Mutating a minibinder against a Rhodopseudomonas HPt domain-containing protein

Target, an HPt domain-containing protein from Rhodopseudomonas: MTTGQTDDGLFDEAQIGMLRDAIGPDDLFAMLAALPPAAAQSLAAISVALDSNDVAQAKRAAHLLKGCASTFGASGLAAIAREIELELPSIETIQHRMPALIETLDRTTAALKGVAGVTMQEHGGS

Starting minibinder: MKYEELVEEIKKHFEEFAKEVDEELYPVYNALRIIFEVSLRLVKQGKFDAEPLRRPFEAQRRIFKEDDPDIYEKFKPLFDRADEKFDELEKLQ

Computed backbone of the complex, before any changes:
Amino acid sequence: MTTGQTDDGLFDEAQIGMLRDAIGPDDLFAMLAALPPAAAQSLAAISVALDSNDVAQAKRAAHLLKGCASTFGASGLAAIAREIELELPSIETIQHRMPALIETLDRTTAALKGVAGVTMQEHGGS
Amino acid sequence: MKYEELVEEIKKHFEEFAKEVDEELYPVYNALRIIFEVSLRLVKQGKFDAEPLRRPFEAQRRIFKEDDPDIYEKFKPLFDRADEKFDELEKLQ
């Protein structure tokens, strides 16, 4: 079982849970908040490489995204980055995968407070 | 006293390593740095437990070693020093 805590394994639940127990929700969220800007940088680099028809550069950017995502237990992002780096052979196949990468980054970013355990007070007093 | 000395040593290690980190790897370096900053706070609060904080380092070491040996060689000094510092932090609590 890789994660199972959120949508199709966005996070490694075991890794995140141990960190949350050890350092608490607020510190874990502060730690995880470094991930979205780092991932966005790598995603932009992949897009630039695709626009330049440079498969090797796209794979180098995906490799760095995989490393960054794995460090934080963001296994959903890491899995797509790994696929781009190691399995997809061409600009066309990588381009086809980009919507999923973008969506996964958006979902991961939106889930950071929840997975860290930070209590969110939303309108709900009805 | 020994806590303050260890804090300064850790800060110096990260500062020296940062001078050699390629800009494209800086996000990974910075994430590991944040883990140590949290570790120092937990030691001071008497709540430090190294095991959960070592796991991200071990995971990252494994990923680089298996998938990107060139990057692993660049980060190996940081990983090796981190193990030493986690051991020292455990002795302070």

Every structure and every effect on binding described here comes from computation, and none has been measured in an experiment.

Trial 1. What does P27I+V38N do to the starting binder?

Prediction: a loss. In the binder's helix 2, P27 originally rests against target A38, and V38 against target I23 and D27. The variant cannot be placed reliably on the target, so its contacts are unknown and neither mutation can be singled out. The starting design remains the current lead.

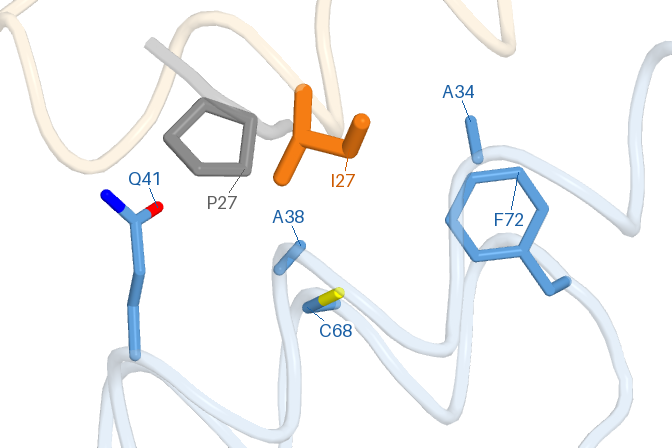
Binder P27I near target A38, C68 and F72, with the old side chain gray, the new one orange and target residues blue. The close-ups each come from a single predicted structure, whose polar contacts are dashed; the description keeps to bonds found in a majority of the models.

Trial 2. How does R41E+F64Y compare with the current lead?

Prediction: it scores far below. Binder R41, in helix 2, forms a salt bridge with target D27, while binder F64, in helix 3, has no steady contact. The variant has no dependable pose, but a glutamate facing an aspartate would plausibly turn attraction into repulsion.

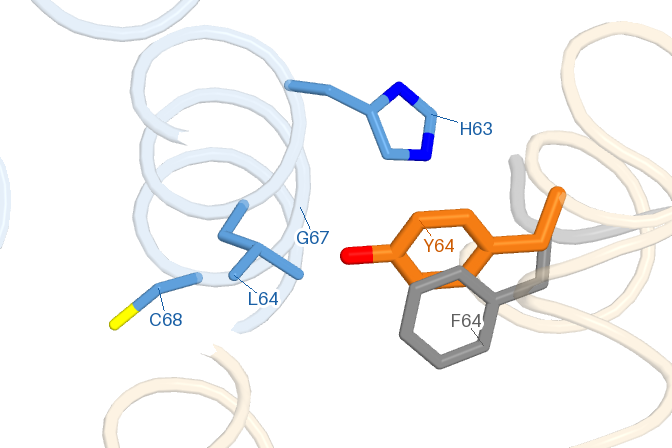
Binder F64Y near target H63, L64, G67 and C68.

Trial 3. What follows from M1S+L42A?

Prediction: essentially no change, so the current lead stays. Binder position 1 makes no lasting contact as either residue. In helix 2, alanine gives up the packing of L42 against target I23, which suggests that this contact is dispensable.

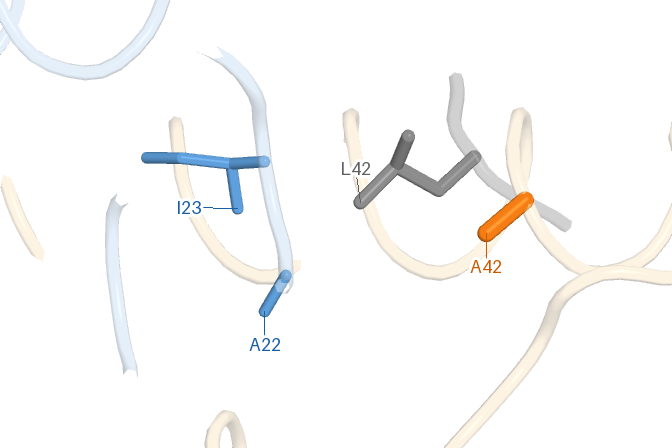
Binder L42A beside target A22 and I23.

Trial 4. Where does P27R+I34V leave the binder?

Prediction: a large loss. Before the mutations, binder P27 meets target A38 and binder I34, also in helix 2, meets target M31. Afterwards the binding arrangement is uncertain. A long, charged arginine may suit the small nonpolar contact at position 27 poorly, though the shorter valine could also contribute.

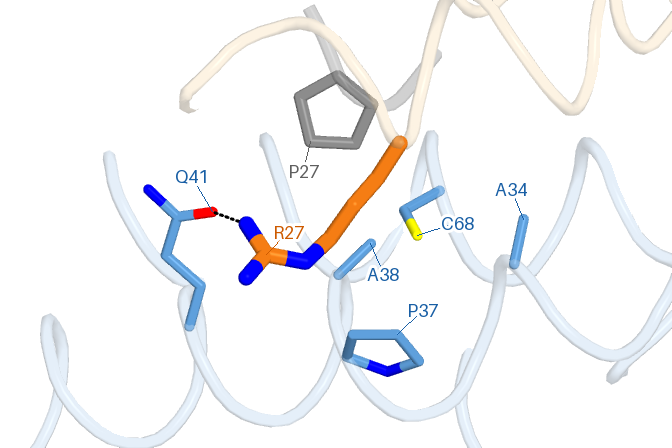
Binder P27R near target A34, A38, Q41 and C68.

Trial 5. What is the effect of F17I+L42K?

Prediction: it scores about level with the current lead and is not kept. Position 17, in binder helix 1, stays out of contact. Binder K42 retains leucine's packing against target I23, hydrogen-bonds to that residue's backbone and forms a salt bridge with target D27. Meanwhile, binder P56 loses touch with target L19. New polar contacts do not necessarily add up to a predicted gain.

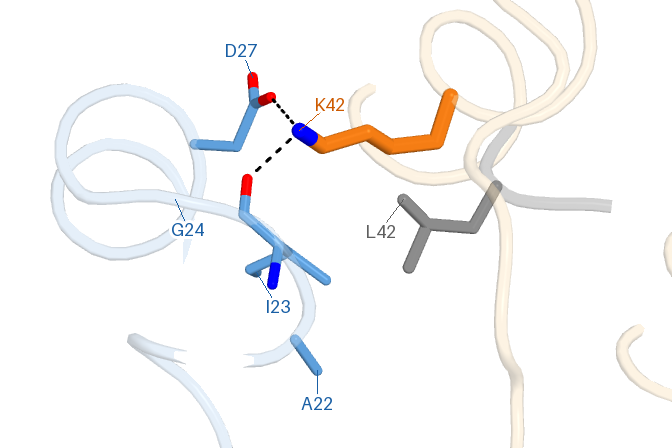
Binder L42K beside target I23, G24 and D27.

Trial 6. How does the binder fare with R41N+P56Q?

Prediction: it falls below the current lead. Neutral asparagine cannot reproduce the salt bridge from binder R41 to target D27, and glutamine replaces a helix 3 proline that lies against target L19. Either change could matter, and the modelled complex is too uncertain to show what takes the place of those contacts.

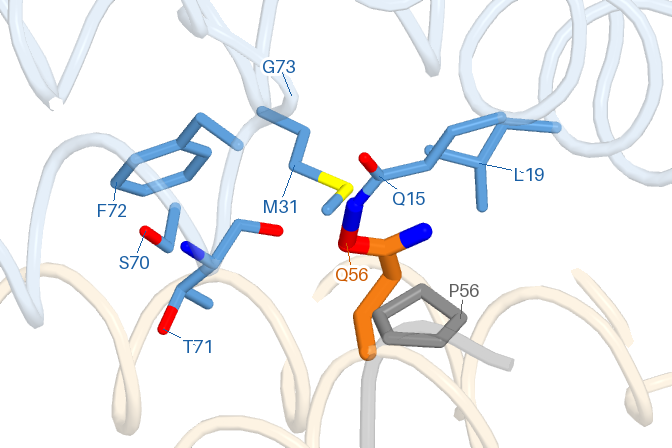
Binder P56Q near target Q15, L19 and T71.

Trial 7. What happens with E24D+F64L?

Prediction: a loss, with no trustworthy placement of the binder. Binder E24, in helix 2, leans on target L64. Aspartate keeps the charge but is a carbon shorter, so it may not reach as well. Binder F64 has no stable target partner, but replacing it could affect the binder's own packing.

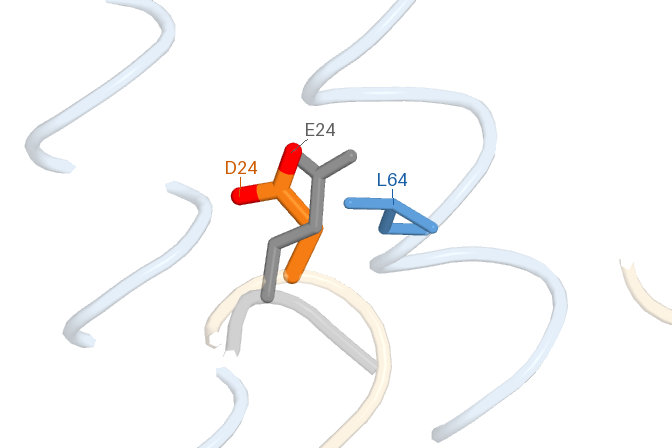
Binder E24D beside target L64, with the variant laid onto the earlier design's pose.

Trial 8. What does P27V+D68L do?

Prediction: a large loss. Binder D68, in the loop after helix 3, sits against target H63 and hydrogen-bonds to it, a bond that a leucine side chain cannot make. Valine also replaces the proline facing target A38. With the new pose unresolved, both are possible causes.

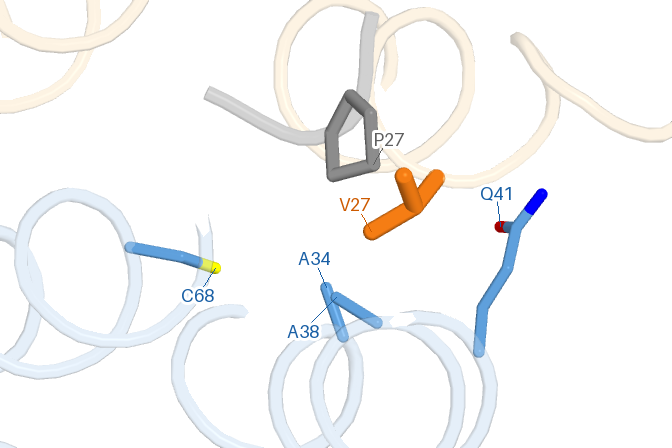
Binder P27V near target A34, A38, Q41 and C68.

Trial 9. How does P27R+D68N compare with the current lead?

Prediction: it scores far below, and no convincing complex emerges. Asparagine could in principle still hydrogen-bond to target H63, although it lacks aspartate's charge. Both trials containing P27R show large predicted losses, which casts suspicion on arginine near target A38, but neither tests it alone.

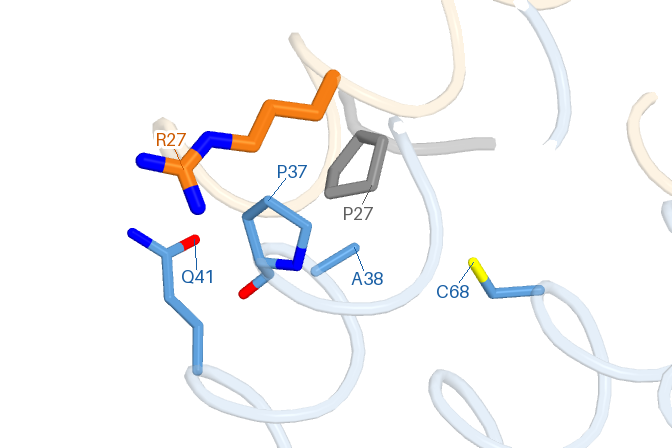
Binder P27R near target P37, A38, Q41 and C68.

Trial 10. What comes of L53I+D68E?

Prediction: a large loss, although both mutations are chemically conservative. Binder L53, in helix 3, contacts target I23, and isoleucine moves its branch closer to the backbone. Glutamate lengthens the side chain that bonds to target H63. Exact shape or reach may matter at one or both sites, but there is no reliable pose to check this against.

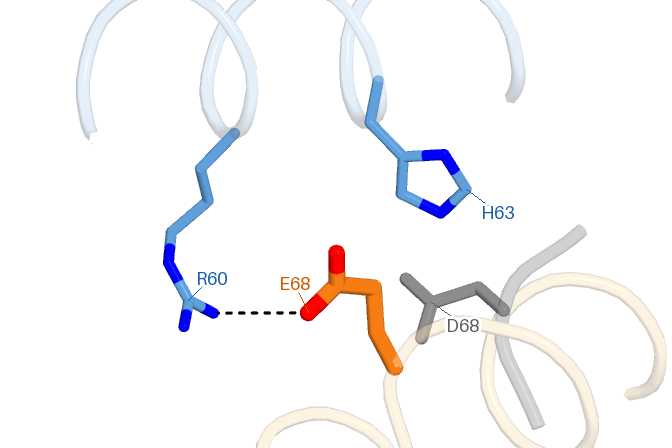
Binder D68E beside target R60 and H63.

Trial 11. Where does L32I+R41Y score?

Prediction: far below the current lead, with the binder's position in doubt. Binder L32, in helix 2, only grazes target T71, while tyrosine removes the charge that pairs with target D27. Glutamate, asparagine and tyrosine at position 41 all accompany predicted losses, consistent with a useful salt bridge, though each comes with a second mutation.

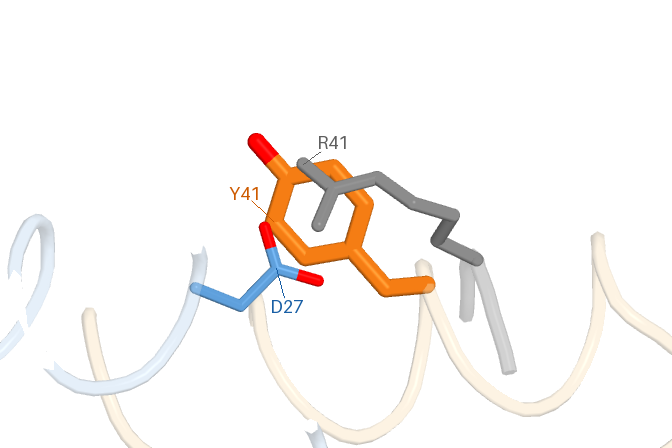
Binder R41Y beside target D27, with the variant laid onto the earlier design's pose.

Trial 12. What is the effect of E51Y+R55Y?

Prediction: no appreciable change, and the pair is set aside. Binder position 51 loses its faint contact with target M18. In helix 3, Y55 settles against target Q15, whereas arginine lay against target M18. The exchange of partners appears roughly even.

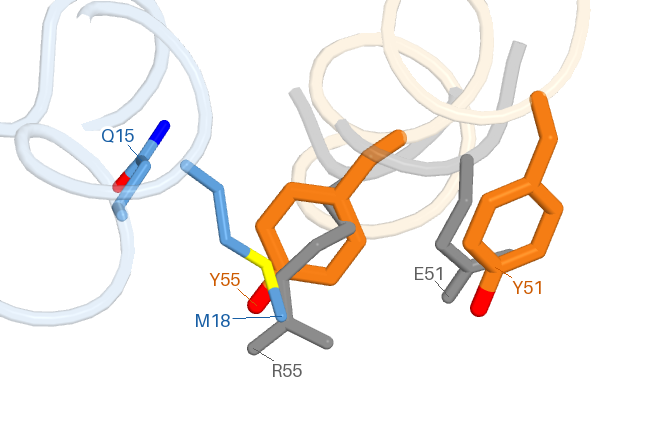
Binder E51Y+R55Y near target Q15 and M18.

Trial 13. How does the binder respond to L32N+R55A?

Prediction: a loss. Alanine removes most of the side chain that met target M18, and asparagine puts a polar group where leucine brushed target T71. Reduced packing, across the interface or within the binder, is a plausible cause, but the variant's contacts cannot be established.

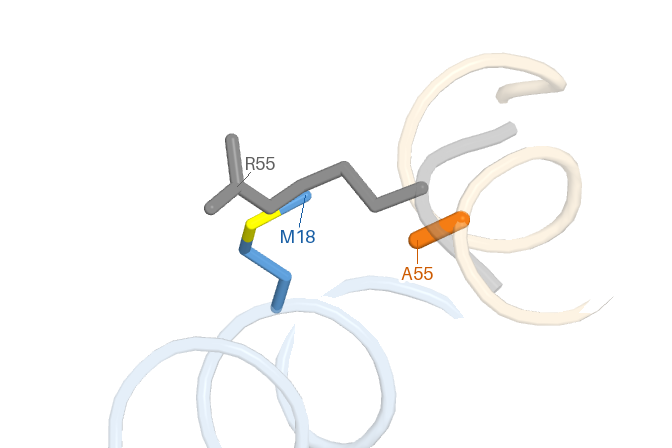
Binder R55A beside target M18.

Trial 14. What happens with P56Y+A59Q?

Prediction: a gain, and this variant becomes the current lead. In helix 3, Y56 keeps proline's contact with target L19, adds packing against target Q15 and hydrogen-bonds to the backbone of target T71. Binder Q59 lightly touches target D12, Q15 and M18, where alanine had no steady partner. Tyrosine's broad ring and polar tip seem well suited to this site, although the two mutations are not tested apart.

The pose also shifts. Binder V28, A31 and L53 gain contacts with target T71, M31 and A22, respectively, while binder D67 loses its salt bridge to target K66.

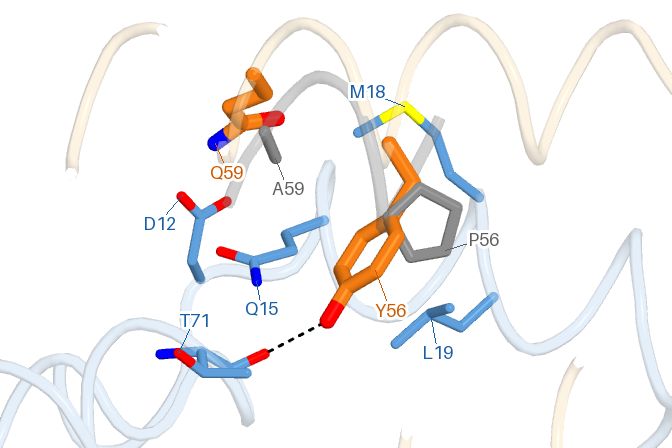
Binder P56Y+A59Q near target D12, Q15, M18, L19 and T71, with the old binder laid onto the new pose.

Trial 15. What does P27D+R41F do to the current lead?

Prediction: a large loss. Binder P27 now nestles against target A38, C68 and F72, a largely nonpolar patch where aspartate's charge would probably be unwelcome. Phenylalanine also cannot maintain the salt bridge from position 41 to target D27. Both explanations rest on the old contacts, since the variant finds no clear binding arrangement.

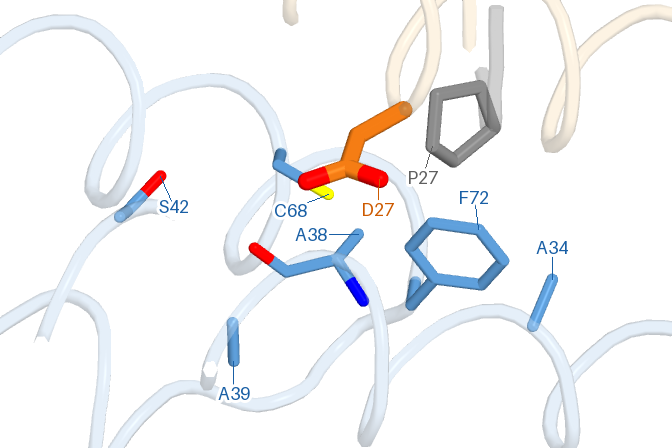
Binder P27D near target A38, C68 and F72, with the variant laid onto the earlier design's pose.

Trial 16. How does the binder fare with V38S+I63T?

Prediction: it scores above the current lead, and both mutations are carried forward. Binder S38 preserves valine's packing against target I23 and D27 and adds a hydrogen bond to that aspartate. A small hydroxyl group may suit this partly charged site better than a methyl group. In helix 3, T63 gives up isoleucine's marginal contact with target S70, and elsewhere binder I35 picks up target L19. The predicted gain belongs to the pair.

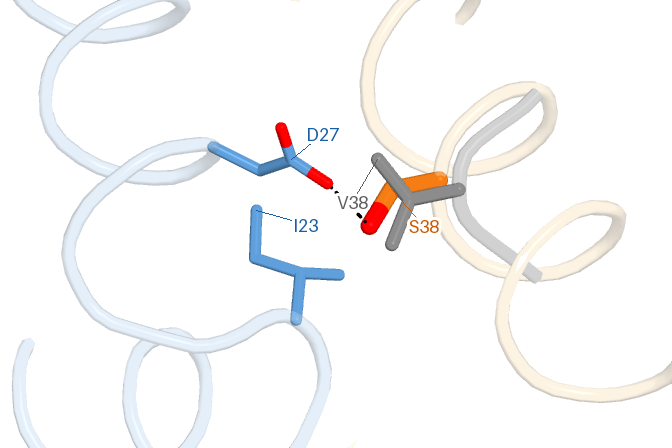
Binder V38S beside target I23 and D27.

Trial 17. What follows from I34T+R55K?

Prediction: a gain, making this the current lead. Binder T34 lies against target M31, as isoleucine did. Binder R55 only skims target M18 by this stage, whereas K55 packs against it, perhaps because lysine's flexible hydrocarbon stem fits more readily along methionine. Binder P27 loses its contact with target F72. These modest changes do not fully explain the result or show which mutation is responsible.

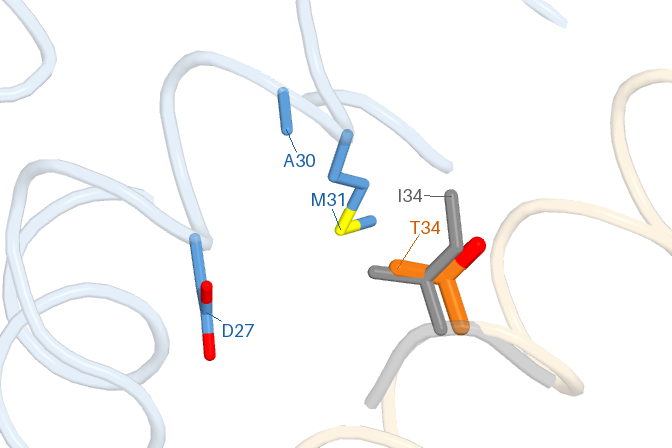
Binder I34T near target D27, A30 and M31.

Trial 18. Where does E66A+D67V score?

Prediction: below the current lead. Both positions are in binder helix 3, and position 66 has no steady contact before or after. Binder D67 lightly touches target H63 and K66, while V67 packs against that lysine. Removing two negative charges near a positive target residue may cost more than the packing returns.

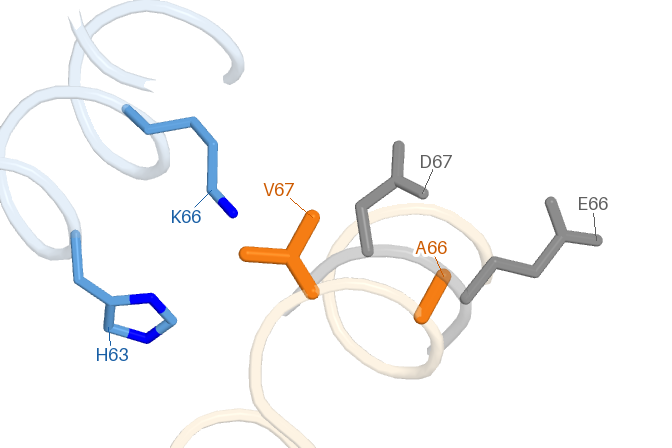
Binder E66A+D67V near target H63 and K66.

Trial 19. What comes of D67V+I71V?

Prediction: a loss, so the current lead stays. Binder V67 again lies against target K66, now with a backbone hydrogen bond too, and binder Q59 gains a hydrogen bond to target D12. In helix 4, V71 loses isoleucine's slight contact with target G67. The contacts alone do not explain the result. This trial and the previous one share D67V, hinting that aspartate is useful even without a salt bridge.

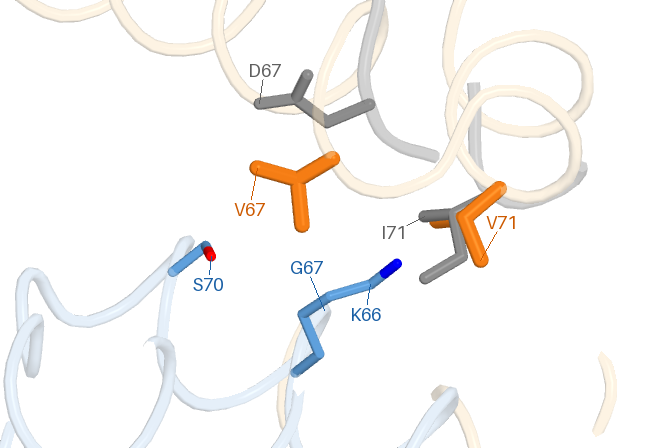
Binder D67V+I71V near target K66, G67 and S70.

The best design overall comes from trial 17 and carries I34T+V38S+R55K+P56Y+A59Q+I63T. It scores far above the starting binder, and its interface is predicted with confidence.

Final minibinder: MKYEELVEEIKKHFEEFAKEVDEELYPVYNALRTIFESSLRLVKQGKFDAEPLRKYFEQQRRTFKEDDPDIYEKFKPLFDRADEKFDELEKLQ

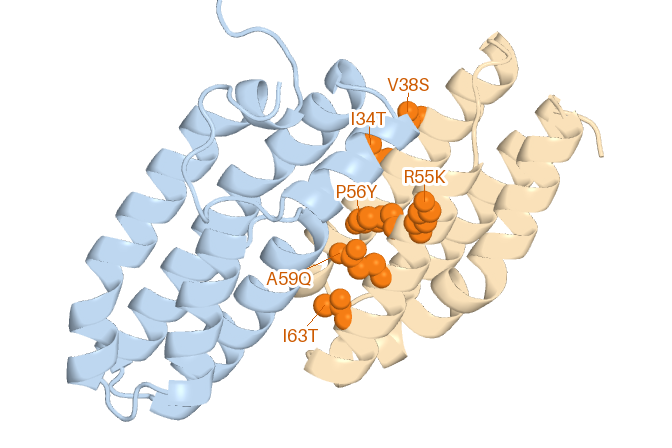
The whole final complex, with the target pale blue, the binder pale orange and the side chains that differ from the start as orange spheres.

What does this target want from a binder? The predictions favor mostly nonpolar packing from helices 2 and 3, supported by well-placed polar groups. Along binder helix 2, E24 reaches target L64, compact P27 meets target A38, and V28 contacts target C68 and T71. Binder A31, T34 and I35 gather around target M31, with the alanine also meeting target F72 and the isoleucine target L19. Opposite target D27, the favored combination is a small hydrogen-bond donor at binder position 38 and a positively charged arginine at 41.

Along binder helix 3, P52 and L53 supply nonpolar contact with target A22, and the long side chains of K55 and Q59 rest against target M18. At position 56, the favored design has a tyrosine that packs against target Q15 and L19 and bonds to the backbone of target T71. Further along, it keeps short acidic side chains at binder positions 67 and 68, near target K66 and H63. Position 42 appears tolerant, accepting alanine or lysine with little predicted change.

The predictions argue against replacing binder P27, removing the positive charge of R41, altering D68 or putting valine at 67. Even conservative swaps deserve caution, as L53I+D68E shows. Because every mutation is tried with a partner, these preferences for single positions remain inferences from computed results.